The target is an HTH marR-type domain-containing protein from Actinomycetes.

Target sequence: MPIPERLGSHLKRAEQALNAAKQAALRPAHLTVSQYAALLYLSQNPGISAAALARACAVTPPTMNTVLKNLQENGLIERTPHEWHRNILETRLTEKGARVLADGDARAVRVERGLAAEFSDEERETLIALLGRCIGFLETARRDD

Starting binder sequence: SEYVEYARGVFFEKLDELRKNIKNVKDEKELKELMKEVLDEGFEEFKEMVEEYLDEEEVEEELKKAKEVKDEMFDEFFEDLLELLKKEQ

Here is the predicted structure of the unmutated complex.
């Protein structure tokens, strides 16, 4: 199967282009894409575990540990004992973290809005649905191997 | 290792979800069955993650460590969940 006919080649190139655009947009905010993603997921899921966060951000545990360490050292997050088991830590944004995220998110959202503007509403809904079908099949195919 | 600590987080998430739904658990026998089920699900999730990033020898080593953690957490959390179950009855 020739490379231009492979759905996987197009998916990989699109993800790489999106990542590069986000990195460029986030540079003035002094955030990496991984740091921004971590702050974003934390803002929407206060108390999320490091394991859940690593899955949401699609990064390895060592990478997420490095990201969280840097965010904590910069005062952007705090880690507190879990209500049920105090030896388990929950992670939350600080007030400073929320402000830094707001600046970074405004920049990243401009990229997302620009991308969405290339499509009609119907095209965007179709694209989201088709990408969902790709993900569903690939996740099932991985489990069966 | 950092992967084993990730596994602890996955197992904790599964047990914490069971804790939040403890009122739906009938008795101690069902609690043990559900704990084994959710921890095994967590183990499979962990296995999928390490297989994506690590070679076969590293995967085998991390899975061995994670299995030990899974069994340890069953023992650590069983009494806590049983106590909560008794309060709901």
């Amino acid at each position: 199967m020739p490379i231009p006919e492979r759905l996987g080649s197009h998916l990989k190139r699109a993800e790489q282009a999106l990542n590069a655009a986000k990195q460029a947009a986030l540079r003035p905010a002094h955030l990496t894409v991984s740091q921004y993603a971590a702050l974003l997921y934390l803002s929407q899921n206060p108390g999320i575990s490091a394991a859940a966060l690593a899955r949401a951000c699609a990064v390895t545990p060592p990478t997420m540990n490095t990201v969280l360490k840097n965010l904590q050292e910069n005062g952007l997050i705090e880690r507190t004992p879990h209500e049920w088991h105090r030896n388990i830590l929950e992670t939350r944004l600080t007030e400073k973290g929320a402000r830094v995220l707001a600046d970074g998110d405004a920049r990243a959202v401009r990229v997302e809005r620009g991308l969405a503007a290339e499509f009609s509403d119907e095209e965007r809904e179709t694209l989201i649905a088709l990408l969902g079908r790709c993900i569903g099949f690939l996740e099932t195919a991985r489990r069966d191997d | 290792s950092e992967y084993v600590e990730y596994a602890r987080g996955v197992f904790f998430e599964k047990l914490d979800e069971l804790r939040k739904n403890i009122k739906n658990v009938k008795d101690e026998k069902e609690l043990k069955e559900l704990m084994k089920e959710v921890l095994d699900e967590g183990f499979e999730e962990f296995k999928e993650m390490v297989e994506e990033y690590l070679d076969e020898e590293e995967v085998e080593e991390e899975l061995k460590k994670a299995k030990e953690v899974k069994d340890e957490m069953f023992d650590e959390f069983f009494e806590d969940l049983l106590e909560l179950l008794k309060k709901e009855q």

Every structure here, and every gain, loss or unchanged result, is computed rather than measured.

## Mutant 1

What does F12N/E13F do to the starting binder?

Prediction: The effect is strongly negative, leaving no reliable bound structure. On binder helix 1, Phe12 lay against target His82, Trp84, His85 and Ile88, while Glu13 hydrogen-bonded to target Ser49 and the Ala52 backbone and paired with Arg55. Reversing their polar and nonpolar characters probably suits neither patch.

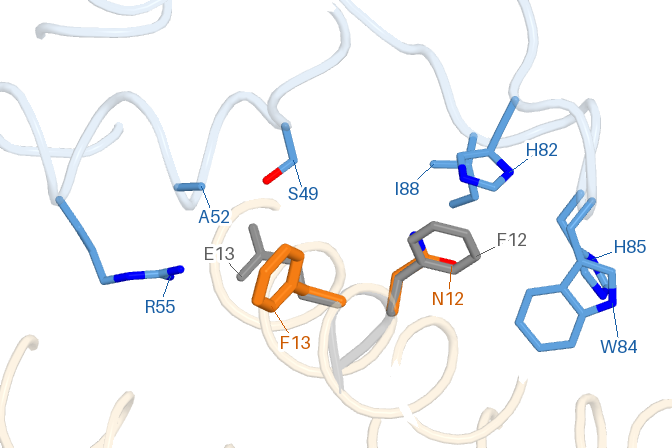
F12N/E13F laid onto the earlier pose near target Arg55 and Trp84, with old side chains gray, new ones orange and target residues blue. Only one of the repeated predictions is pictured each time, with dashes for its possible hydrogen bonds; only those that persist from model to model count as bonds in the text.

## Mutant 2

How does F12M/F77K/D80E fare?

Prediction: It comes out far behind, with no convincing placement. Binder Phe12 and helix 3's Phe77 both touched target Trp84 and His85, and binder Asp80 hydrogen-bonded to that histidine. Flexible methionine and charged lysine may cover these rings poorly.

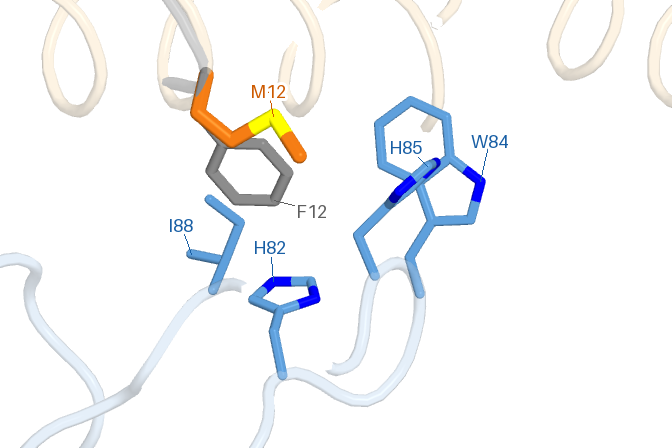
F12M laid onto the earlier pose beside target His82, Trp84, His85 and Ile88.

## Mutant 3

What follows from Y3V/E13L/R19W, all on helix 1?

Prediction: Modelled binding is much weaker, and the pose is uncertain. Binder Tyr3 met target Pro61 and Pro62, and binder Arg19 met target Trp84. Leucine cannot reproduce the hydrogen bonds or salt bridge of binder Glu13, one plausible cause.

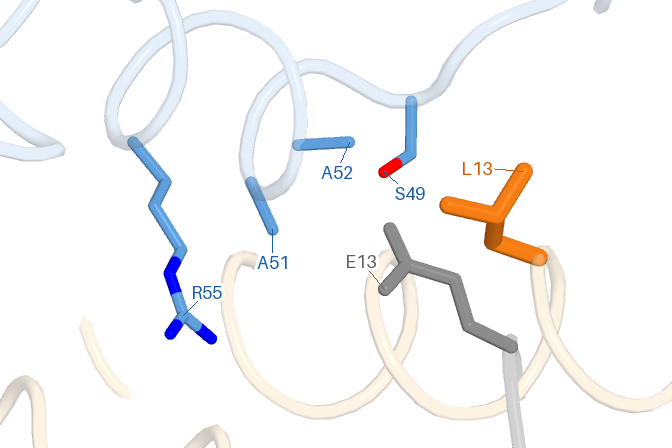
E13L near target Ser49, Ala52 and Arg55.

## Mutant 4

Does E52K/F77L change anything?

Prediction: The effect is positive, and this mutant becomes the baseline. On helix 2, Lys52 gives up glutamate's salt bridge to target Arg142. Binder Leu77 keeps a nonpolar contact with target Trp84, while binder Asp80 loses its hydrogen bond. Although binder Glu2 gains packing against target Asn65, the contacts do not readily explain the improvement.

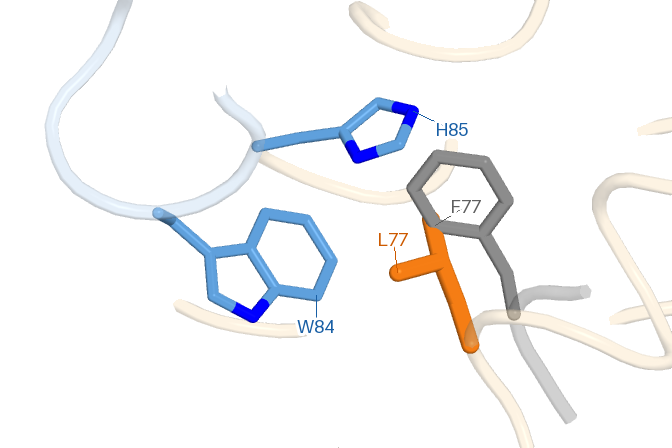
F77L beside target Trp84 and His85.

## Mutant 5

Where does R19Y/Y53S/L77Y stand against this baseline?

Prediction: It falls far behind, without a dependable pose. Binder Arg19 and Leu77 touched target Trp84, and helix 2's Tyr53 rested on target Thr60. The new tyrosines might crowd the tryptophan, or serine might leave a gap.

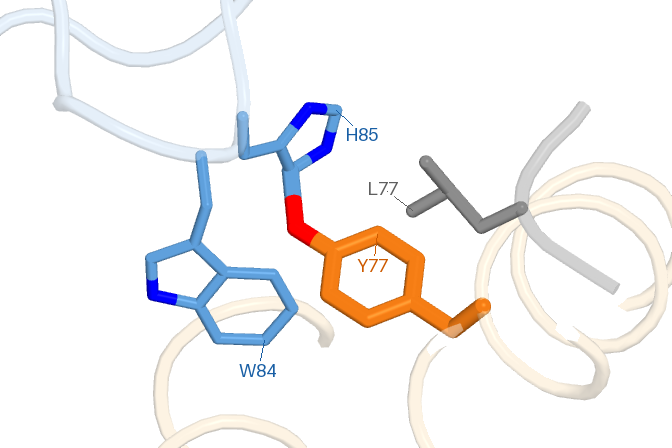
L77Y next to target Trp84 and His85.

## Mutant 6

What about E2G/F12D/E48D?

Prediction: It is expected to bind more weakly. Gly2 loses a hydrogen bond to target Asn65, and the salt bridge from binder position 48 moves from target Arg143 to Arg142. Binder Asp12 retains only target Ile88, suggesting that a short acid cannot replace a broad ring.

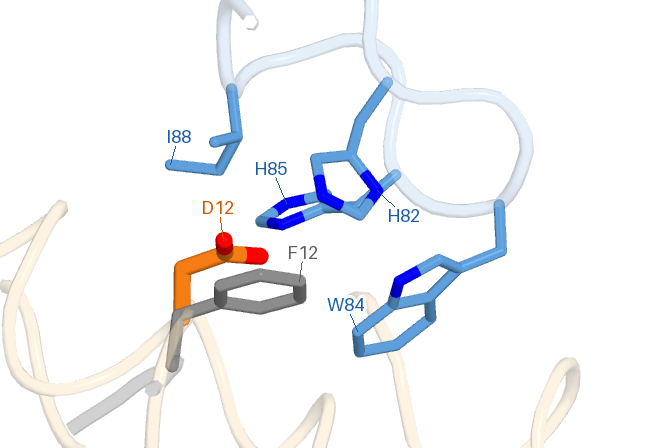
F12D with target His82, Trp84, His85 and Ile88.

## Mutant 7

How does the binder respond to E2A/D16Y/E51Q?

Prediction: Computed binding is stronger, so all three mutations join the baseline. Ala2 sits against target Pro61 and Pro62, giving up Asn65. Binder Tyr16 reaches target His82 as well as Trp84, while binder Gln51 makes no lasting contact. Binder Met73 and Glu76 also engage target His85. Fuller coverage of this aromatic loop may help, though no mutation is isolated.

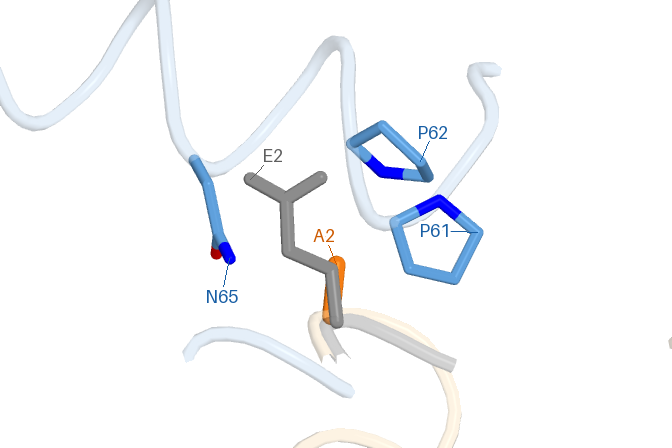
E2A near target Pro61, Pro62 and Asn65.

## Mutant 8

What happens when two rings become leucines in F12L/Y16L?

Prediction: The effect is negative. Both leucines keep their predecessors' partners, but binder Glu76 and Leu77 lose target His85. A new salt bridge from binder Arg19 to target Glu83 does not compensate. Flat rings may fit this loop better than branched chains.

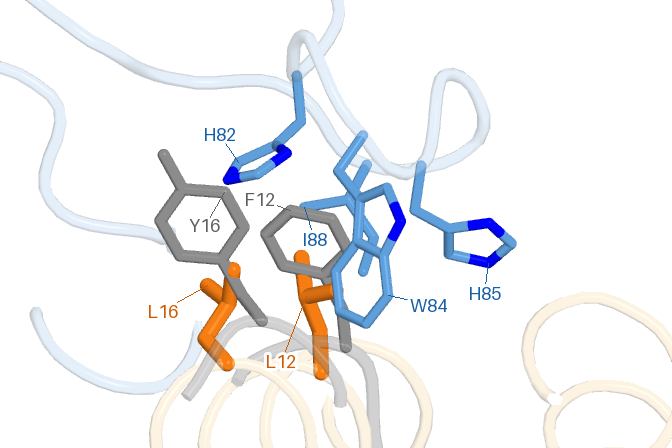
F12L/Y16L against target His82, Trp84, His85 and Ile88.

## Mutant 9

How does Y6V/E76K compare?

Prediction: It trails by a wide margin, and its placement is unresolved. Binder Tyr6 contacted target Ala51, Arg55 and Pro61, hydrogen-bonding to the arginine, and valine is probably too short to span them. Binder Glu76, also replaced, hydrogen-bonded to target His85.

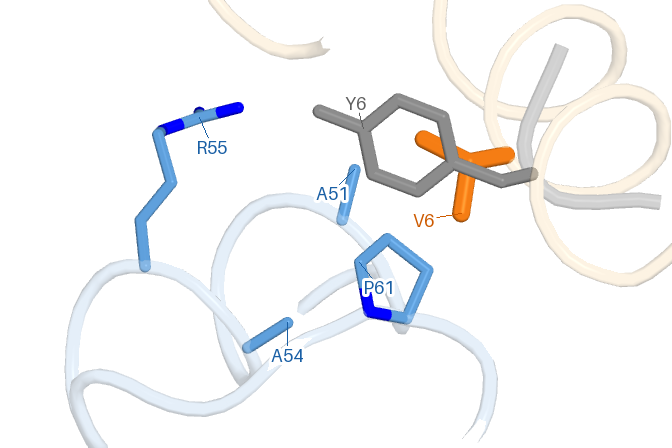
Y6V among target Ala51, Arg55 and Pro61.

## Mutant 10

What if two tyrosines become charged residues, as in Y6R/Y53E?

Prediction: Much weaker binding is expected, with no trustworthy complex. Binder Arg6 would bring positive charge near target Arg55, and binder Glu53 offers no ring to target Thr60. Either could contribute.

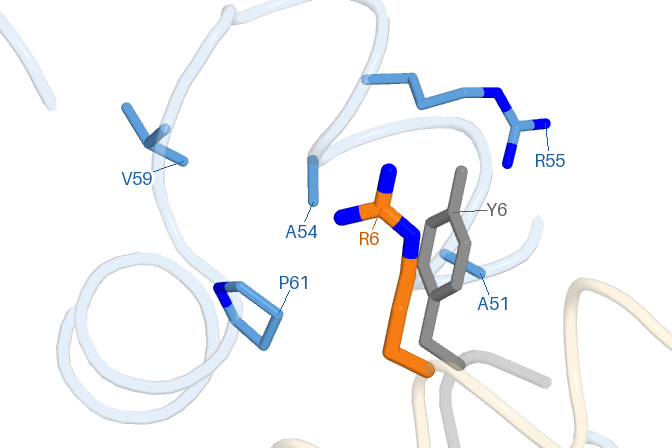
Y6R near target Ala51, Arg55 and Pro61.

## Mutant 11

What comes of Y3M/E13Q/Y16D?

Prediction: The effect is sharply negative, and no clear pose emerges. The binder loses rings that faced target Pro61, Pro62, His82 and Trp84, along with the charge paired with target Arg55. These losses cannot be separated here.

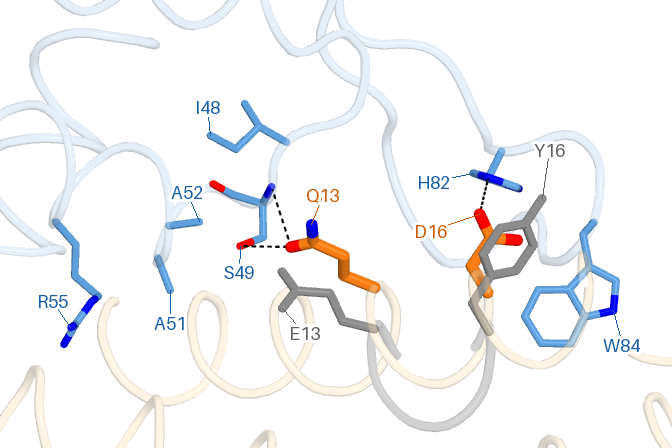
E13Q/Y16D with target Ser49, Arg55, His82 and Trp84.

## Mutant 12

And how does E13Q/R19M perform?

Prediction: It also lands far behind, lacking a settled pose. Glutamine can hydrogen-bond but cannot form a salt bridge with target Arg55, so the charge of binder Glu13 probably matters. Replacing binder Arg19 beside target Trp84 remains another explanation.

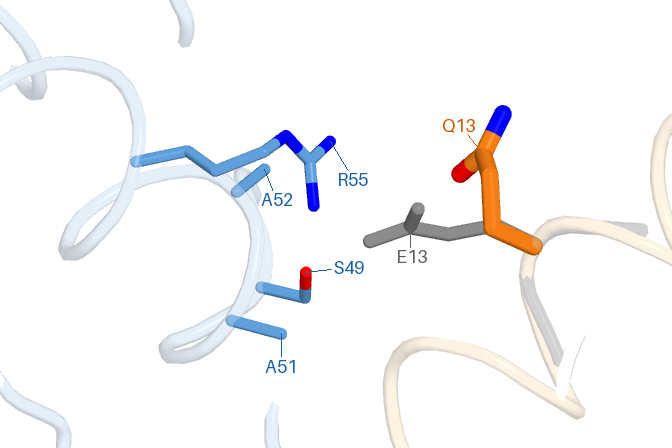
E13Q beside target Ser49 and Arg55.

## Mutant 13

What is the effect of A2S/E76K?

Prediction: It is about neutral, and the baseline stays. Ser2 adds a hydrogen bond to target Asn65, while binder Lys76 and Met73 let go of target His85, perhaps an even trade. This tolerance of E76K points toward Y6V as the main problem in mutant 9.

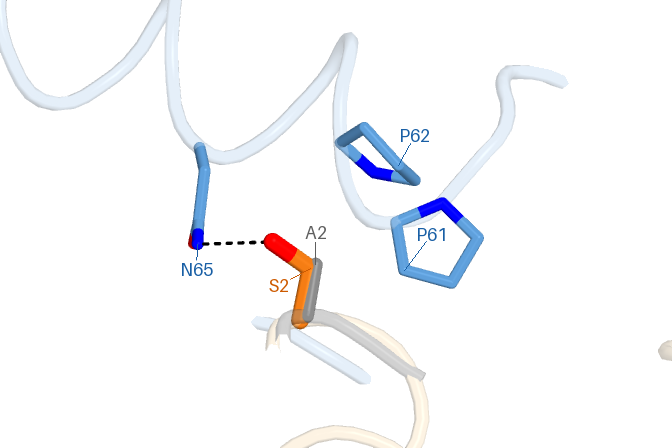
A2S by target Pro61, Pro62 and Asn65.

## Mutant 14

Where does G9E/E48D lead?

Prediction: It is modelled to bind more tightly and becomes the baseline. Gly9 on helix 1 only grazed the target. Glu9 lies against target Ser49 and Ala51 and hydrogen-bonds to the backbone of Ala50 and Ala51. These alanines begin a helix, where exposed backbone NH groups typically welcome a carboxylate. Binder Asp48 also forms a salt bridge with target Arg142, so both mutations may contribute.

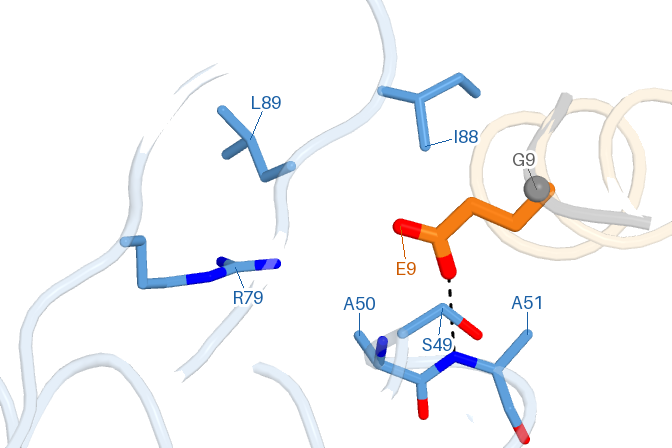
G9E near target Ser49, Ala50 and Ala51.

## Mutant 15

How does F12L/D48S/E76N turn out?

Prediction: Computed binding is weaker. Leu12 touches target His85, Asn87 and Ile88 but misses His82 and Trp84. Binder Ser48 loses the salt bridge to target Arg142, and binder Asn76 the hydrogen bond to target His85. The losses plausibly add up.

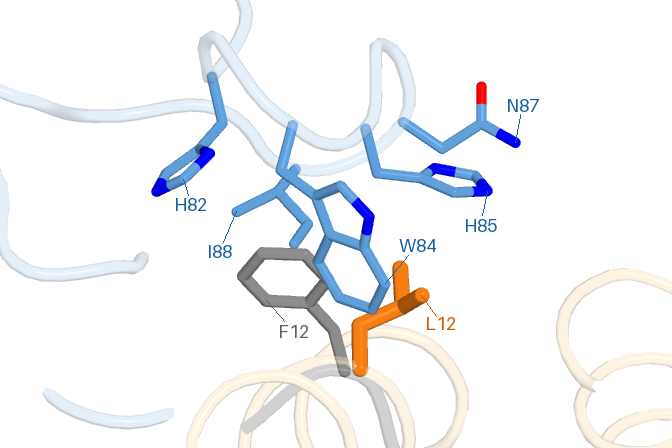
F12L with target His82, Trp84, His85, Asn87 and Ile88.

## Mutant 16

Does Y3E/E76Y shift the balance?

Prediction: It comes out roughly level and is not carried forward. Glu3 only brushes target Pro62, but binder Tyr53 now meets target Pro61 and Pro62, possibly compensating. Binder Tyr76 contacts target His85 through packing instead of a hydrogen bond.

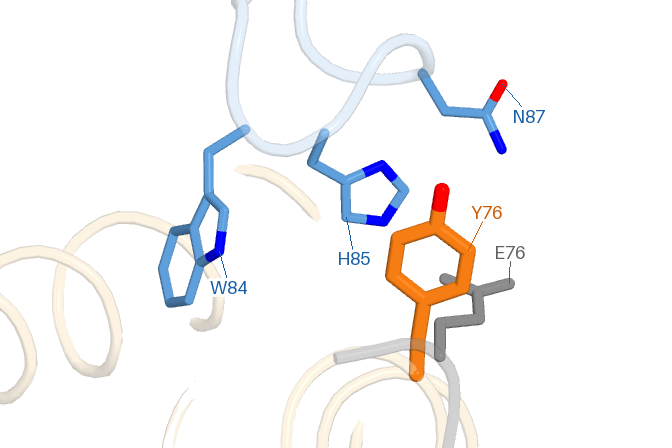
E76Y beside target Trp84, His85 and Asn87.

## Mutant 17

What results from Y6E/E13N?

Prediction: The effect is strongly negative, with no credible bound arrangement. Glu6 lacks the ring that spanned target Ala51, Arg55 and Pro61, and binder Asn13 is uncharged. An acid at binder position 6 apparently cannot make up for both losses.

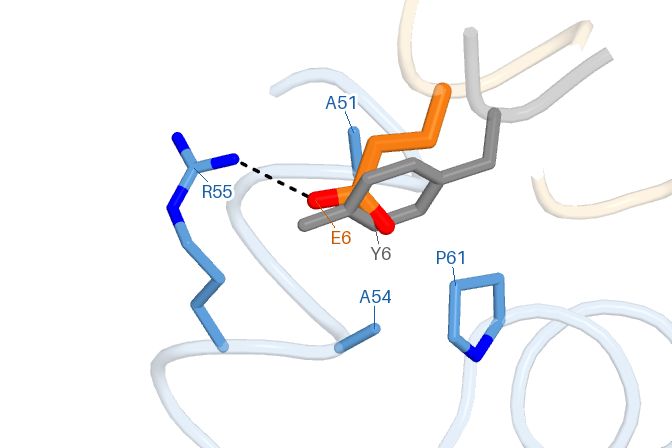
Y6E among target Ala51, Arg55 and Pro61.

## What the predictions favor

The best design is mutant 14, which carries E2A/G9E/D16Y/E48D/E51Q/E52K/F77L and comes out far ahead of the start in the prediction.

Final binder sequence: SAYVEYAREVFFEKLYELRKNIKNVKDEKELKELMKEVLDEGFEEFKDMVQKYLDEEEVEEELKKAKEVKDEMFDELFEDLLELLKKEQ

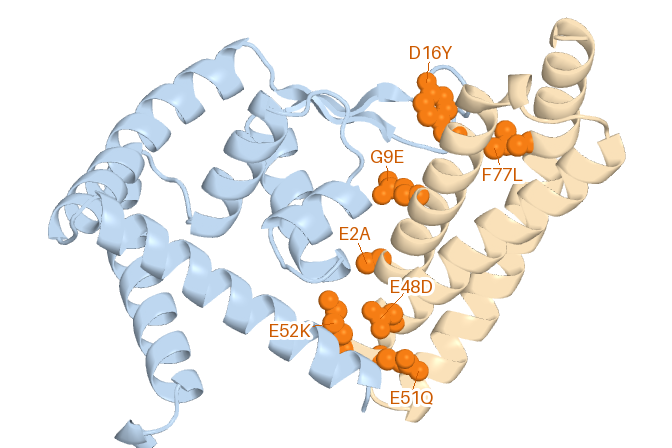
The final complex, with the target pale blue, the binder pale orange and side chains that differ from the start as orange spheres.

Because mutations always come in groups, each preference is an inference. Binder helix 1 carries most of the interface. The predictions favor Tyr6 across target Ala51, Arg55 and Pro61, together with two binder acids: Glu9 for the target backbone at Ala50 and Ala51, and Glu13 for target Ser49 and Arg55.

Against the target loop containing His82, Trp84 and His85, they favor the binder's aromatic Phe12 and Tyr16, supported by Arg19 and a nonpolar Leu77. On binder helix 2, Asp48 suits target Arg142 and Tyr53 covers target Thr60. Binder positions 2, 3 and 76 appear more tolerant.

The predictions argue against removing the charge at binder position 13 or the rings at 6 and 12, since every mutant that does so falls behind. Replacing binder Arg19 or Tyr53 also looks risky, although accompanying mutations may explain those results.